Fitting a minibinder to a Ralstonia ester cyclase

The surface this binder covers, on an ester cyclase protein from Ralstonia, is built mostly of strands and their connecting loops. It offers aromatic and aliphatic side chains, some charged groups and stretches of exposed backbone. The binder has 63 residues, arranged as two helices joined by a loop.

Target sequence: MTFRTDRYRTFPAFPGFSFQIERMVAEGDQVAAYLVFDGEHKSGVIDGIAPAGKRLRFSLLMLLTISDGKIIEKRAHFDRMDIHRQLSGEP

Starting binder sequence: DDELEGLSKAELRRKMRRAAHRLAYYGIVLPPLDEGDEDEEKQQRLAVAAFRVYRSAQRRLAQ

Co-folded model of the target and the binder:
Amino acid sequence: MTFRTDRYRTFPAFPGFSFQIERMVAEGDQVAAYLVFDGEHKSGVIDGIAPAGKRLRFSLLMLLTISDGKIIEKRAHFDRMDIHRQLSGEP
Amino acid sequence: DDELEGLSKAELRRKMRRAAHRLAYYGIVLPPLDEGDEDEEKQQRLAVAAFRVYRSAQRRLAQ
């Protein structure tokens, strides 16, 4: 995580990304979201791969825990190897 | 919350979907650390507001 404002002057490596929520469930102070992320790799190095404008589309399972008016924990699960293949062009 | 008062079920579902989308967005872009500058604290407040709208709409739809 970057903490300086100049490190946030551009969005993540996928500016203008979109996503679709397949399912969201909430219980108590926790939210789980299963979503499909969709973006183009336009900046930053991801998993050792320089930006080349590749489209990235992948499923993400995210668990958020909210306490005392803030998100105190975020967990994410995704297929890193699938992301690597998409961004590198490797089979 | 007064934003949801008097809304039909269809309107509540739309509010819930919009809140879900906002919450998911902030879940994606917010770092896992809660050390932050002013911009991150604003994003945290917006994420929690979206969570509260989502939960309030959810409760109203369950009645």
């Amino acid at each position: 995580m970057t903490f300086r404002t100049d490190r946030y002057r551009t969005f993540p490596a996928f500016p203008g990304f979109s996503f679709q929520i397949e399912r969201m469930v909430a219980e108590g102070d926790q939210v789980a979201a299963y979503l499909v992320f969709d973006g183009e790799h336009k900046s930053g190095v991801i998993d050792g791969i320089a930006p080349a404008g590749k489209r990235l589309r992948f499923s993400l399972l995210m668990l958020l825990t909210i306490s005392d008016g803030k998100i105190i924990e975020k967990r994410a699960h995704f297929d890193r190897m699938d992301i690597h293949r998409q961004l590198s062009g490797e089979p | 919350d007064d934003e949801l008062e008097g809304l039909s079920k269809a309107e509540l579902r739309r509010k819930m979907r919009r809140a879900a989308h906002r919450l998911a967005y902030y879940g994606i872009v917010l770092p896992p650390l809660d050390e932050g500058d002013e911009d991150e604290e604003k994003q945290q407040r917006l994420a929690v507001a979206a969570f509260r709208v989502y939960r309030s709409a959810q409760r109203r739809l369950a009645q």

All structures and binding outcomes here come from computation, not measurement. Each step makes one or more swaps in the parent sequence, meaning the best design so far. Target residues are always identified as such, and all others are the binder's.

Problem 1. Is leucine in place of Ile28, in the first helix, harmful or helpful?

Solution. Neither, by the prediction, so the parent sequence stays. Leucine keeps isoleucine's contacts with target Phe19 and Leu35 and its backbone hydrogen bond to target Lys74. It loses target Phe17, while Ala24 gains target Leu35. These equally sized, greasy side chains seem to do much the same job.

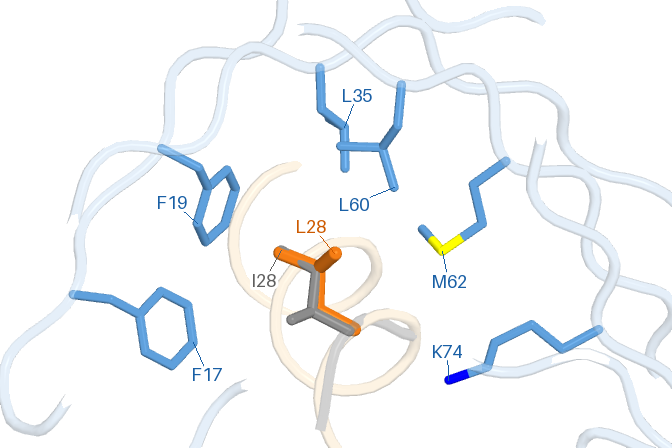
Leucine (orange) in place of Ile28 (gray), with target residues in blue, including Phe17, Phe19 and Leu35. These views use one predicted model apiece and draw its polar contacts as dashes; the text goes by what most predictions agree on, which may be fewer bonds.

Problem 2. Compare the parent sequence with a variant carrying histidine in place of Phe51, in the second helix: which is predicted to bind more tightly?

Solution. The parent sequence is. Phenylalanine spans target Asp29, Val31 and Ile66, whereas histidine reaches only the last. Ala47 gains a contact with target Ile71 and Arg55 a hydrogen bond to the backbone of target Ala26, but a smaller, polar ring probably covers this largely hydrophobic patch too poorly.

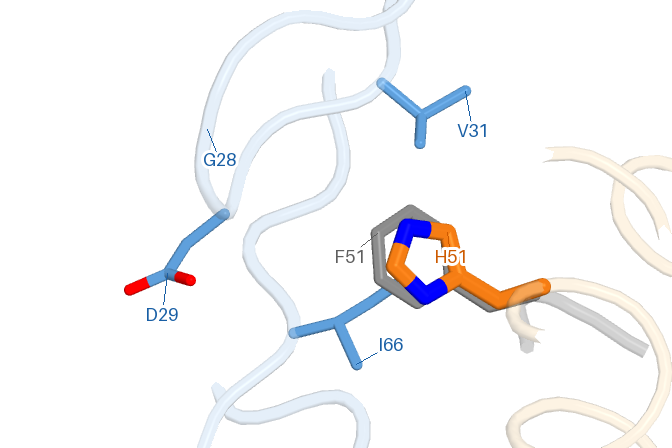
Histidine in place of Phe51, with target Asp29, Val31 and Ile66.

Problem 3. If the first helix carried arginine in place of Gly27, would predicted binding get stronger?

Solution. No, it would weaken greatly. Arginine keeps the backbone hydrogen bond to target Lys74 and reaches target Ile71, but brings its positive charge near that lysine. The binder shifts: Tyr25 and Ile28 leave target Phe17, and Ile28 loses its bond to target Lys74. Added bulk and charge repulsion are both plausible causes.

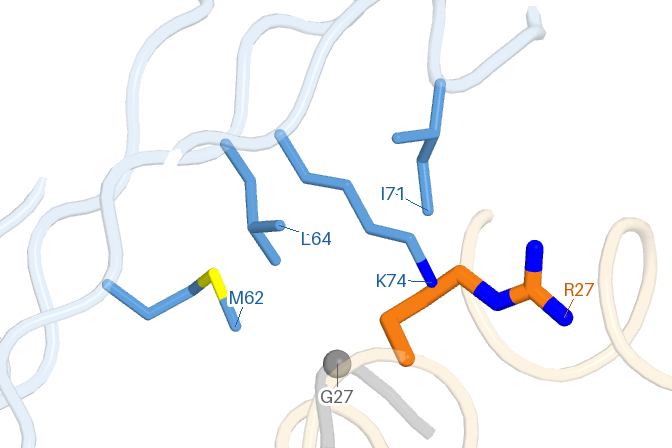
Arginine in place of Gly27, with target Met62, Leu64, Ile71 and Lys74.

Problem 4. Is glycine in place of Asp34, in the loop, an upgrade?

Solution. Yes, a predicted upgrade, and it enters the parent sequence. Neither residue has a lasting contact with the target, so contacts do not explain the gain. Glycine may let the loop bend more comfortably.

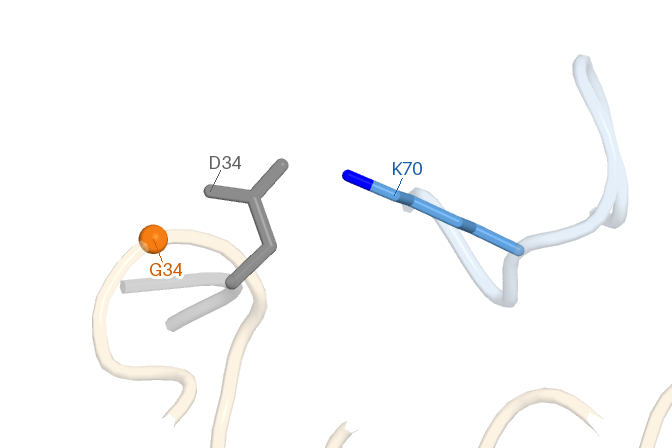
Glycine in place of Asp34, with target Lys70.

Problem 5. With Gly34 present, is leucine in place of Ile28 harmful or helpful?

Solution. Apparently neither: computed binding holds level, and isoleucine stays. Leucine retains target Phe19 and Leu35 and trades target Phe17 for target Phe11, which Val29 stops touching. The hydrophobic packing seems merely redistributed.

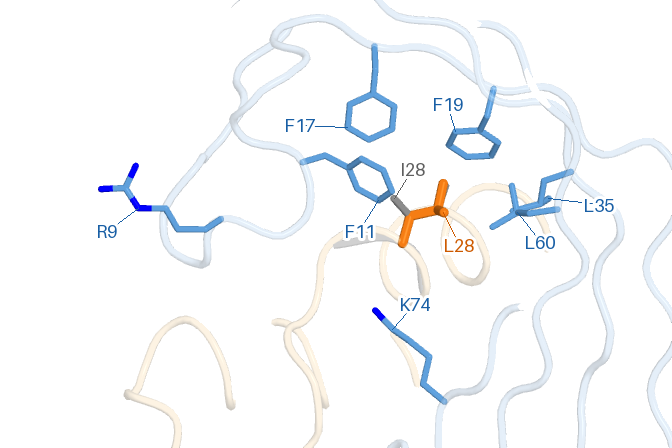
Leucine in place of Ile28, with target Phe11, Phe17, Phe19 and Leu35.

Problem 6. Which is expected to bind more tightly, the parent sequence or a variant with alanine in place of Val48, in the second helix?

Solution. Neither; they look equivalent, and valine stays. Valine lies against target Ile66, Gly69 and Lys70, while the shorter alanine touches only the glycine. The extra reach appears to add little.

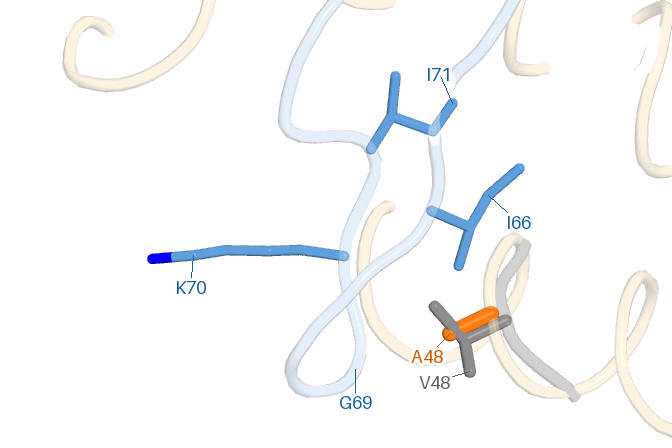
Alanine in place of Val48, with target Ile66, Gly69 and Lys70.

Problem 7. With isoleucine in place of Val29, in the first helix, and histidine in place of Gln44, in the second, would predicted binding get stronger?

Solution. Yes, it would, and both swaps are carried forward. Histidine preserves glutamine's hydrogen bond to the backbone of target Ile71, still rests on that residue, and adds contact with target Lys70. Isoleucine keeps target Phe17 but loses target Phe11, and Val48 leaves target Ile66. The histidine ring may pack better, but this step cannot separate the swaps.

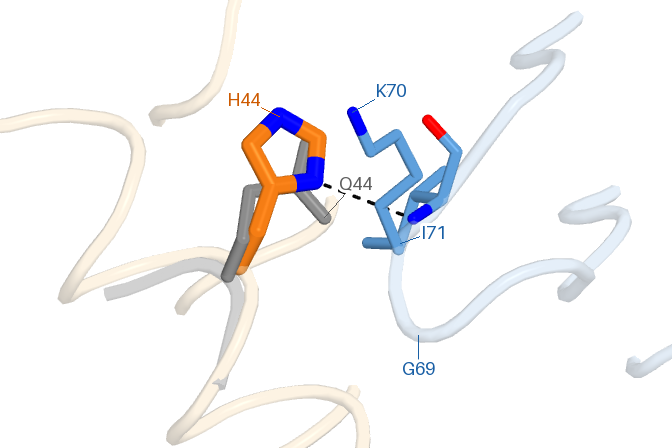
Histidine in place of Gln44, with target Gly69, Lys70 and Ile71.

Problem 8. Is histidine in place of Arg55, together with proline in place of Gln58, an upgrade?

Solution. No, a large predicted downgrade. In the parent sequence, Arg55 rests on target Ala26 and hydrogen bonds to the backbone of target Gly28, while Gln58 grazes the same alanine. The variant cannot be placed reliably on the target, so its contacts are unknown. Proline may disrupt the second helix, where both swaps sit, though losing arginine could also matter.

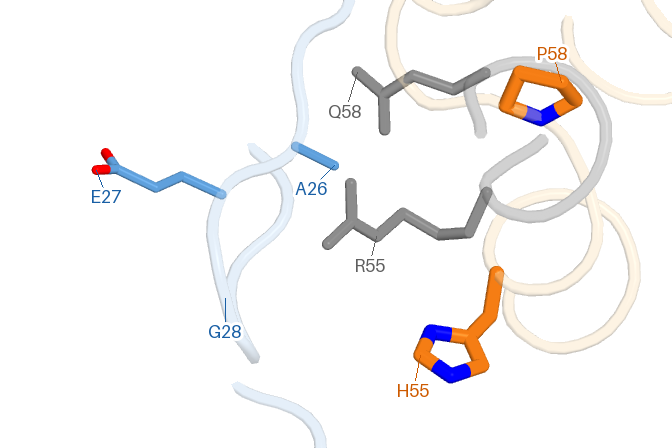
Histidine in place of Arg55 and proline in place of Gln58, with target Ala26, Glu27 and Gly28.

Problem 9. Is glycine in place of Leu33, in the loop, harmful or helpful?

Solution. Helpful, the prediction says, and it joins the parent sequence. Leucine's contacts with target Lys70 and Ile72 give way to a hydrogen bond between the backbones of Gly33 and target Ile71. Pro32 also gains target Lys74, Ile29 target Phe11, and Leu23 target Met24. Removing the side chain probably lets the loop settle against the target's strand.

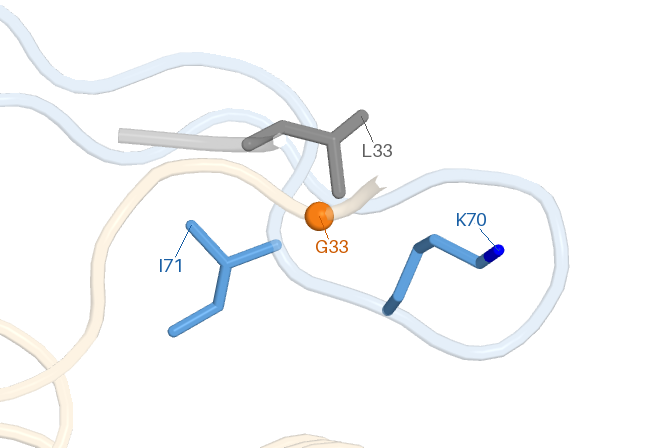
Glycine in place of Leu33, with the old binder laid onto the new pose beside target Lys70 and Ile71.

Problem 10. Compare the parent sequence with a variant carrying phenylalanine in place of Ile28 and leucine in place of Phe51: which has the tighter modelled binding?

Solution. The parent sequence, by far. The new ring at 28 keeps target Phe17 but abandons target Phe19 and Leu35 for target Phe37 and Leu60. Leucine at 51 holds target Val31 and Ile66 but loses target Asp29, whose salt bridge with Arg55 also goes. Both swaps remain hydrophobic, so shape is the likely trouble, at either position or both.

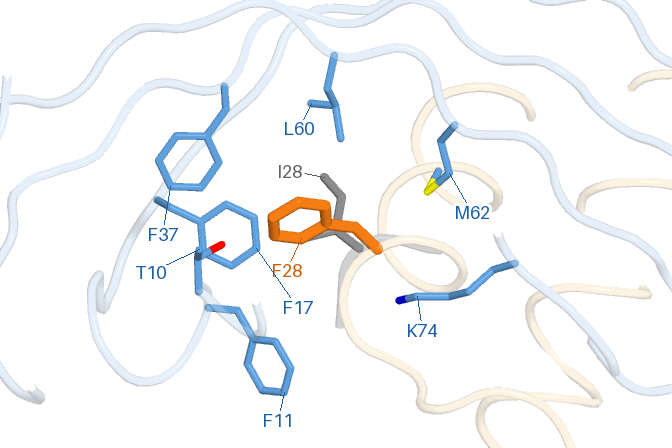
Phenylalanine in place of Ile28, with target Phe17, Phe37 and Leu60.

Problem 11. If the binder carried phenylalanine in place of Gln58, would computed binding get stronger?

Solution. No, it would weaken instead. In the current parent sequence, glutamine touches target Ala26 and hydrogen bonds to its backbone. A phenyl ring cannot make that bond and finds no stable contact, and Arg55 slips off the same alanine. This spot seems to favor a polar side chain.

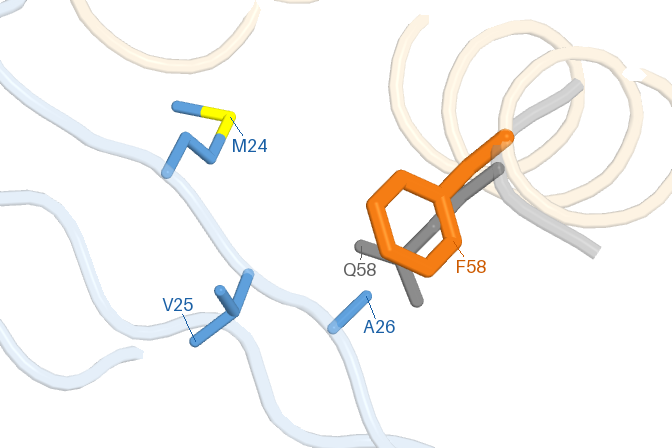
Phenylalanine in place of Gln58, with target Met24, Val25 and Ala26.

Problem 12. Is methionine in place of Tyr26, in the first helix, an upgrade?

Solution. No, more of a predicted sidegrade, so tyrosine stays. Either residue only brushes target Ile71, which may be why the choice matters little. Phe51 picks up target Gln30 without evident benefit.

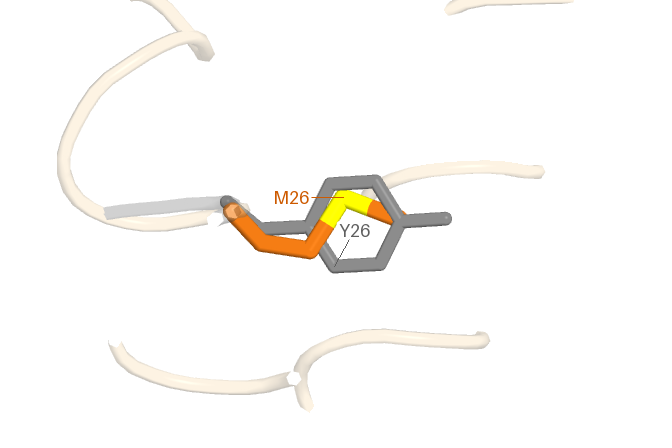
Methionine in place of Tyr26, with no target residue near enough to draw.

Problem 13. Is phenylalanine in place of Tyr54, in the second helix, harmful or helpful?

Solution. Neither, as modelled, and the parent sequence stands. Removing the hydroxyl removes a hydrogen bond to the backbone of target Met24, but the ring still covers target Met24, Val25 and Ala26. The ring therefore seems to matter more than the bond.

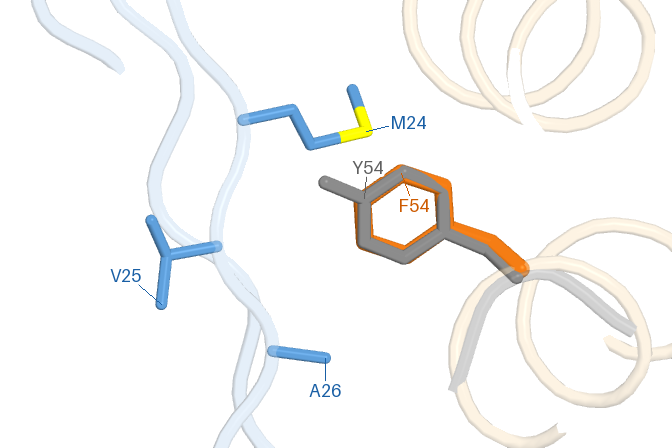
Phenylalanine in place of Tyr54, with target Met24, Val25 and Ala26.

Problem 14. With Ile29, Gly33 and His44 now present, which is predicted to bind more tightly, the parent sequence or a variant with alanine in place of Val48?

Solution. Again they look equivalent, and valine is kept. Alanine retains target Gly69 while giving up target Ile66 and Lys70. Phe51 gains target Gln30, and Arg55 loses its salt bridge to target Asp29, suggesting that this bridge is dispensable.

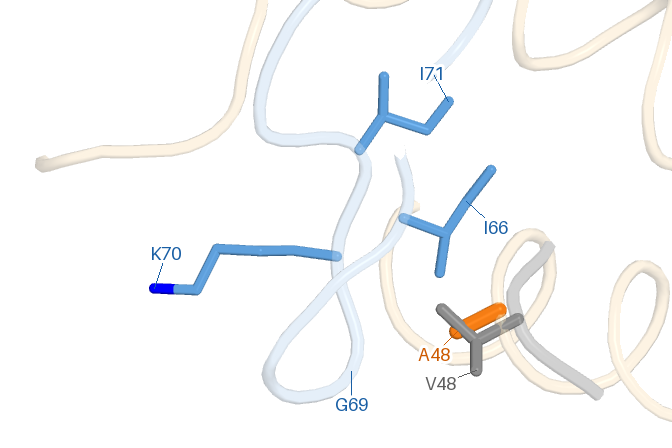
Alanine in place of Val48, with target Ile66, Gly69, Lys70 and Ile71.

Problem 15. Would valine in place of Ile29 strengthen predicted binding?

Solution. No, it would stay about the same, and isoleucine remains. Valine keeps target Phe17 and loses target Phe11, which Ile28 takes up. Since this undoes half of step 7 at no clear cost, His44 is the likelier source of that gain, although the loop has changed in between.

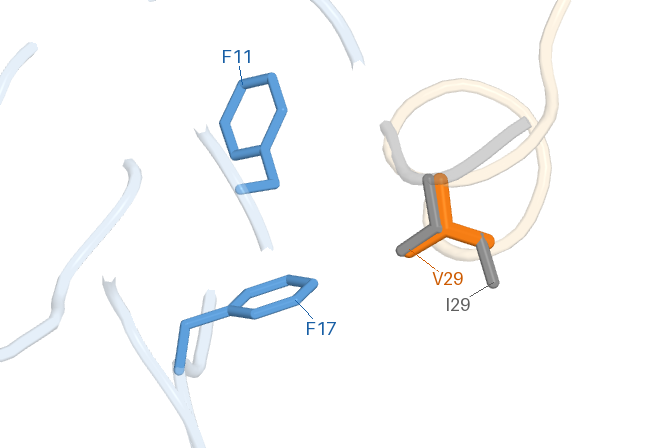
Valine in place of Ile29, with target Phe11 and Phe17.

Problem 16. Is threonine in place of Ile29 an upgrade?

Solution. No, it is computed to be a sidegrade and is not adopted. Like valine, threonine touches target Phe17 but not target Phe11. A small branched side chain seems sufficient here, even with a polar hydroxyl.

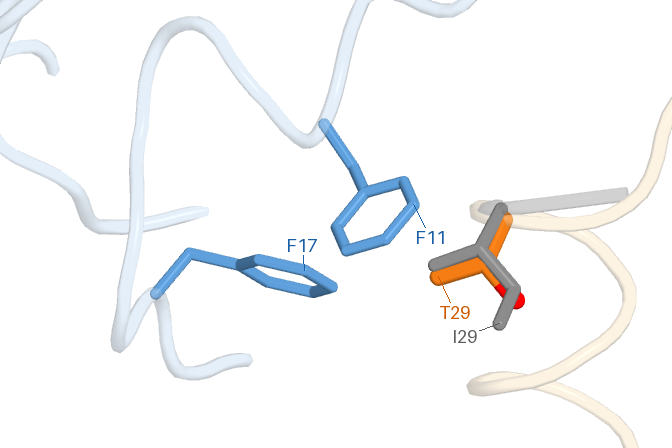
Threonine in place of Ile29, with target Phe11 and Phe17.

Problem 17. Is leucine in place of Gly27, along with isoleucine in place of Pro32 in the loop, harmful or helpful?

Solution. Very harmful, according to the prediction. Leucine reaches target Met62 and Leu64, while Leu23 loses the latter. Isoleucine adds target Glu73 to proline's contact with target Lys74, but the backbone bond between Gly33 and target Ile71 disappears. Crowding at 27, a reshaped loop or both could be responsible.

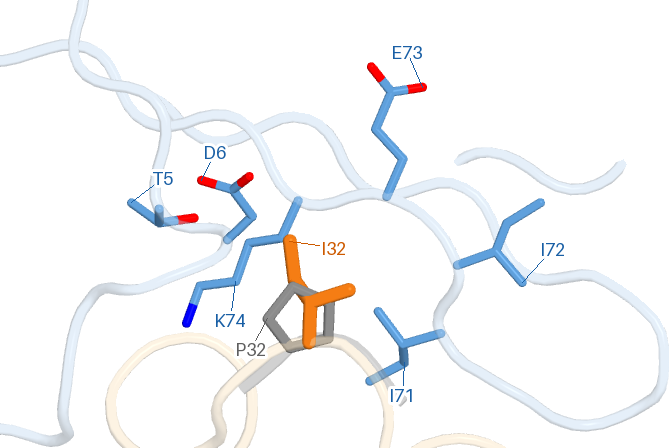
Isoleucine in place of Pro32, with target Ile71, Glu73 and Lys74.

Problem 18. Compare the parent sequence with a variant whose first helix has leucine in place of Ala20 and arginine in place of Tyr26: which is expected to bind more tightly?

Solution. The parent sequence, by a wide margin. Local contacts explain little, as position 20 still meets target Met24 and position 26 still skims target Ile71. Farther off, despite some new contacts, Val48 loses target Ile66, Arg55 its salt bridge and Gln58 its hydrogen bond. Leucine might wedge the surfaces apart, but arginine cannot be ruled out.

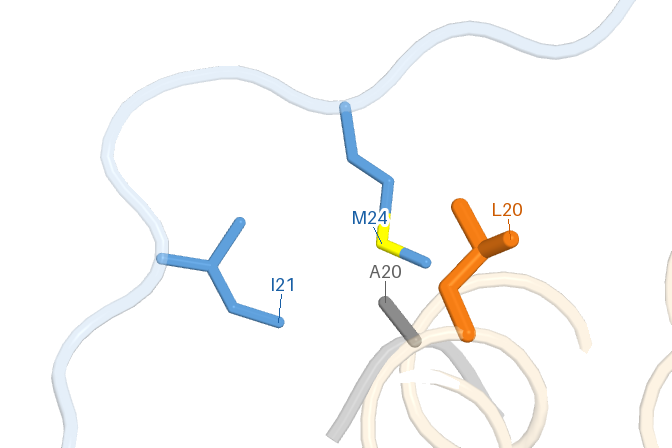
Leucine in place of Ala20, with target Ile21 and Met24.

Problem 19. If the binder carried isoleucine in place of Gly27, would modelled binding get stronger?

Solution. No, it would weaken. Isoleucine keeps the backbone bond to target Lys74 and gains target Met62 and Leu64, but Leu23 loses target Leu64 and Ala47 loses target Ile71. As with arginine and leucine, a bulky side chain here seems to make its contacts at the expense of others.

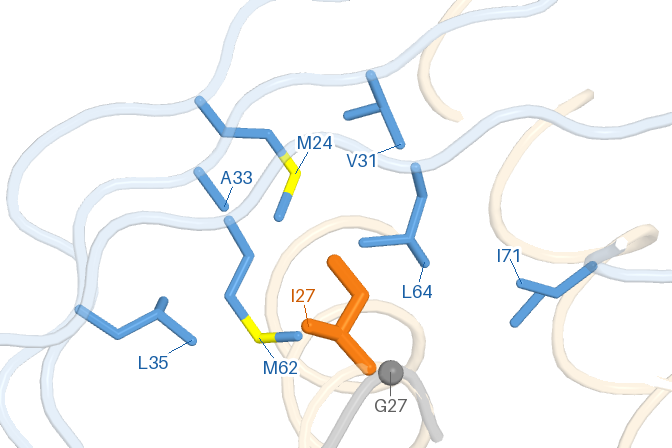
Isoleucine in place of Gly27, with target Met62, Leu64 and Ile71.

The best design overall comes from step 9. It has isoleucine in place of Val29, glycine in place of both Leu33 and Asp34, and histidine in place of Gln44. It is predicted to bind far better than the start, with a confidently modelled interface.

Final binder sequence: DDELEGLSKAELRRKMRRAAHRLAYYGIILPPGGEGDEDEEKQHRLAVAAFRVYRSAQRRLAQ

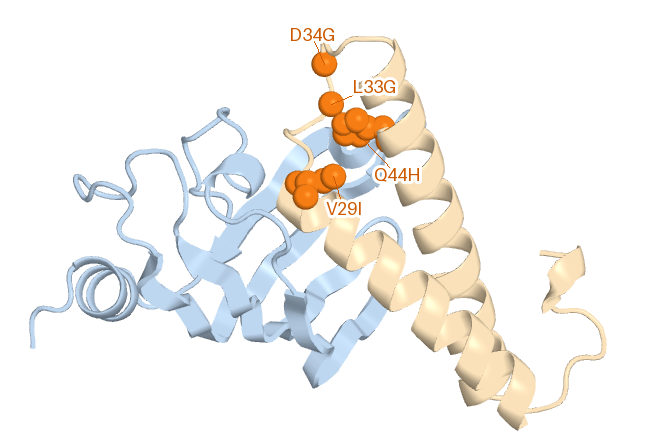
The final complex, with the target pale blue, the binder pale orange and side chains that differ from the start as orange spheres.

Against this target, the predictions favor a closely fitted hydrophobic center. In the first helix, Leu23 covers target Met24, Val31 and Leu64, while His21, Ala24, Tyr25 and Ile28 gather around target Phe19. Position 28 takes isoleucine or leucine, and 29 takes isoleucine, valine or threonine. In the second helix, phenylalanine is preferred at 51, over target Val31 and Ile66, and either tyrosine or phenylalanine serves at 54. Alanine at 48 and methionine at 26 are tolerated.

Around that center, the predictions favor hydrogen bonds to the target's backbone, from histidine at 44 and glycine at 33 to target Ile71, and from glutamine at 58 to target Ala26. Glycine is also favored at 34. They argue against bulk at 27, especially positively charged bulk near target Lys74, and against histidine at 51 and phenylalanine at 58. Leucine at 20 or 51, arginine at 26, phenylalanine at 28, isoleucine at 32, histidine at 55 and proline at 58 also call for caution, though each appears only in a pair of swaps that fares badly.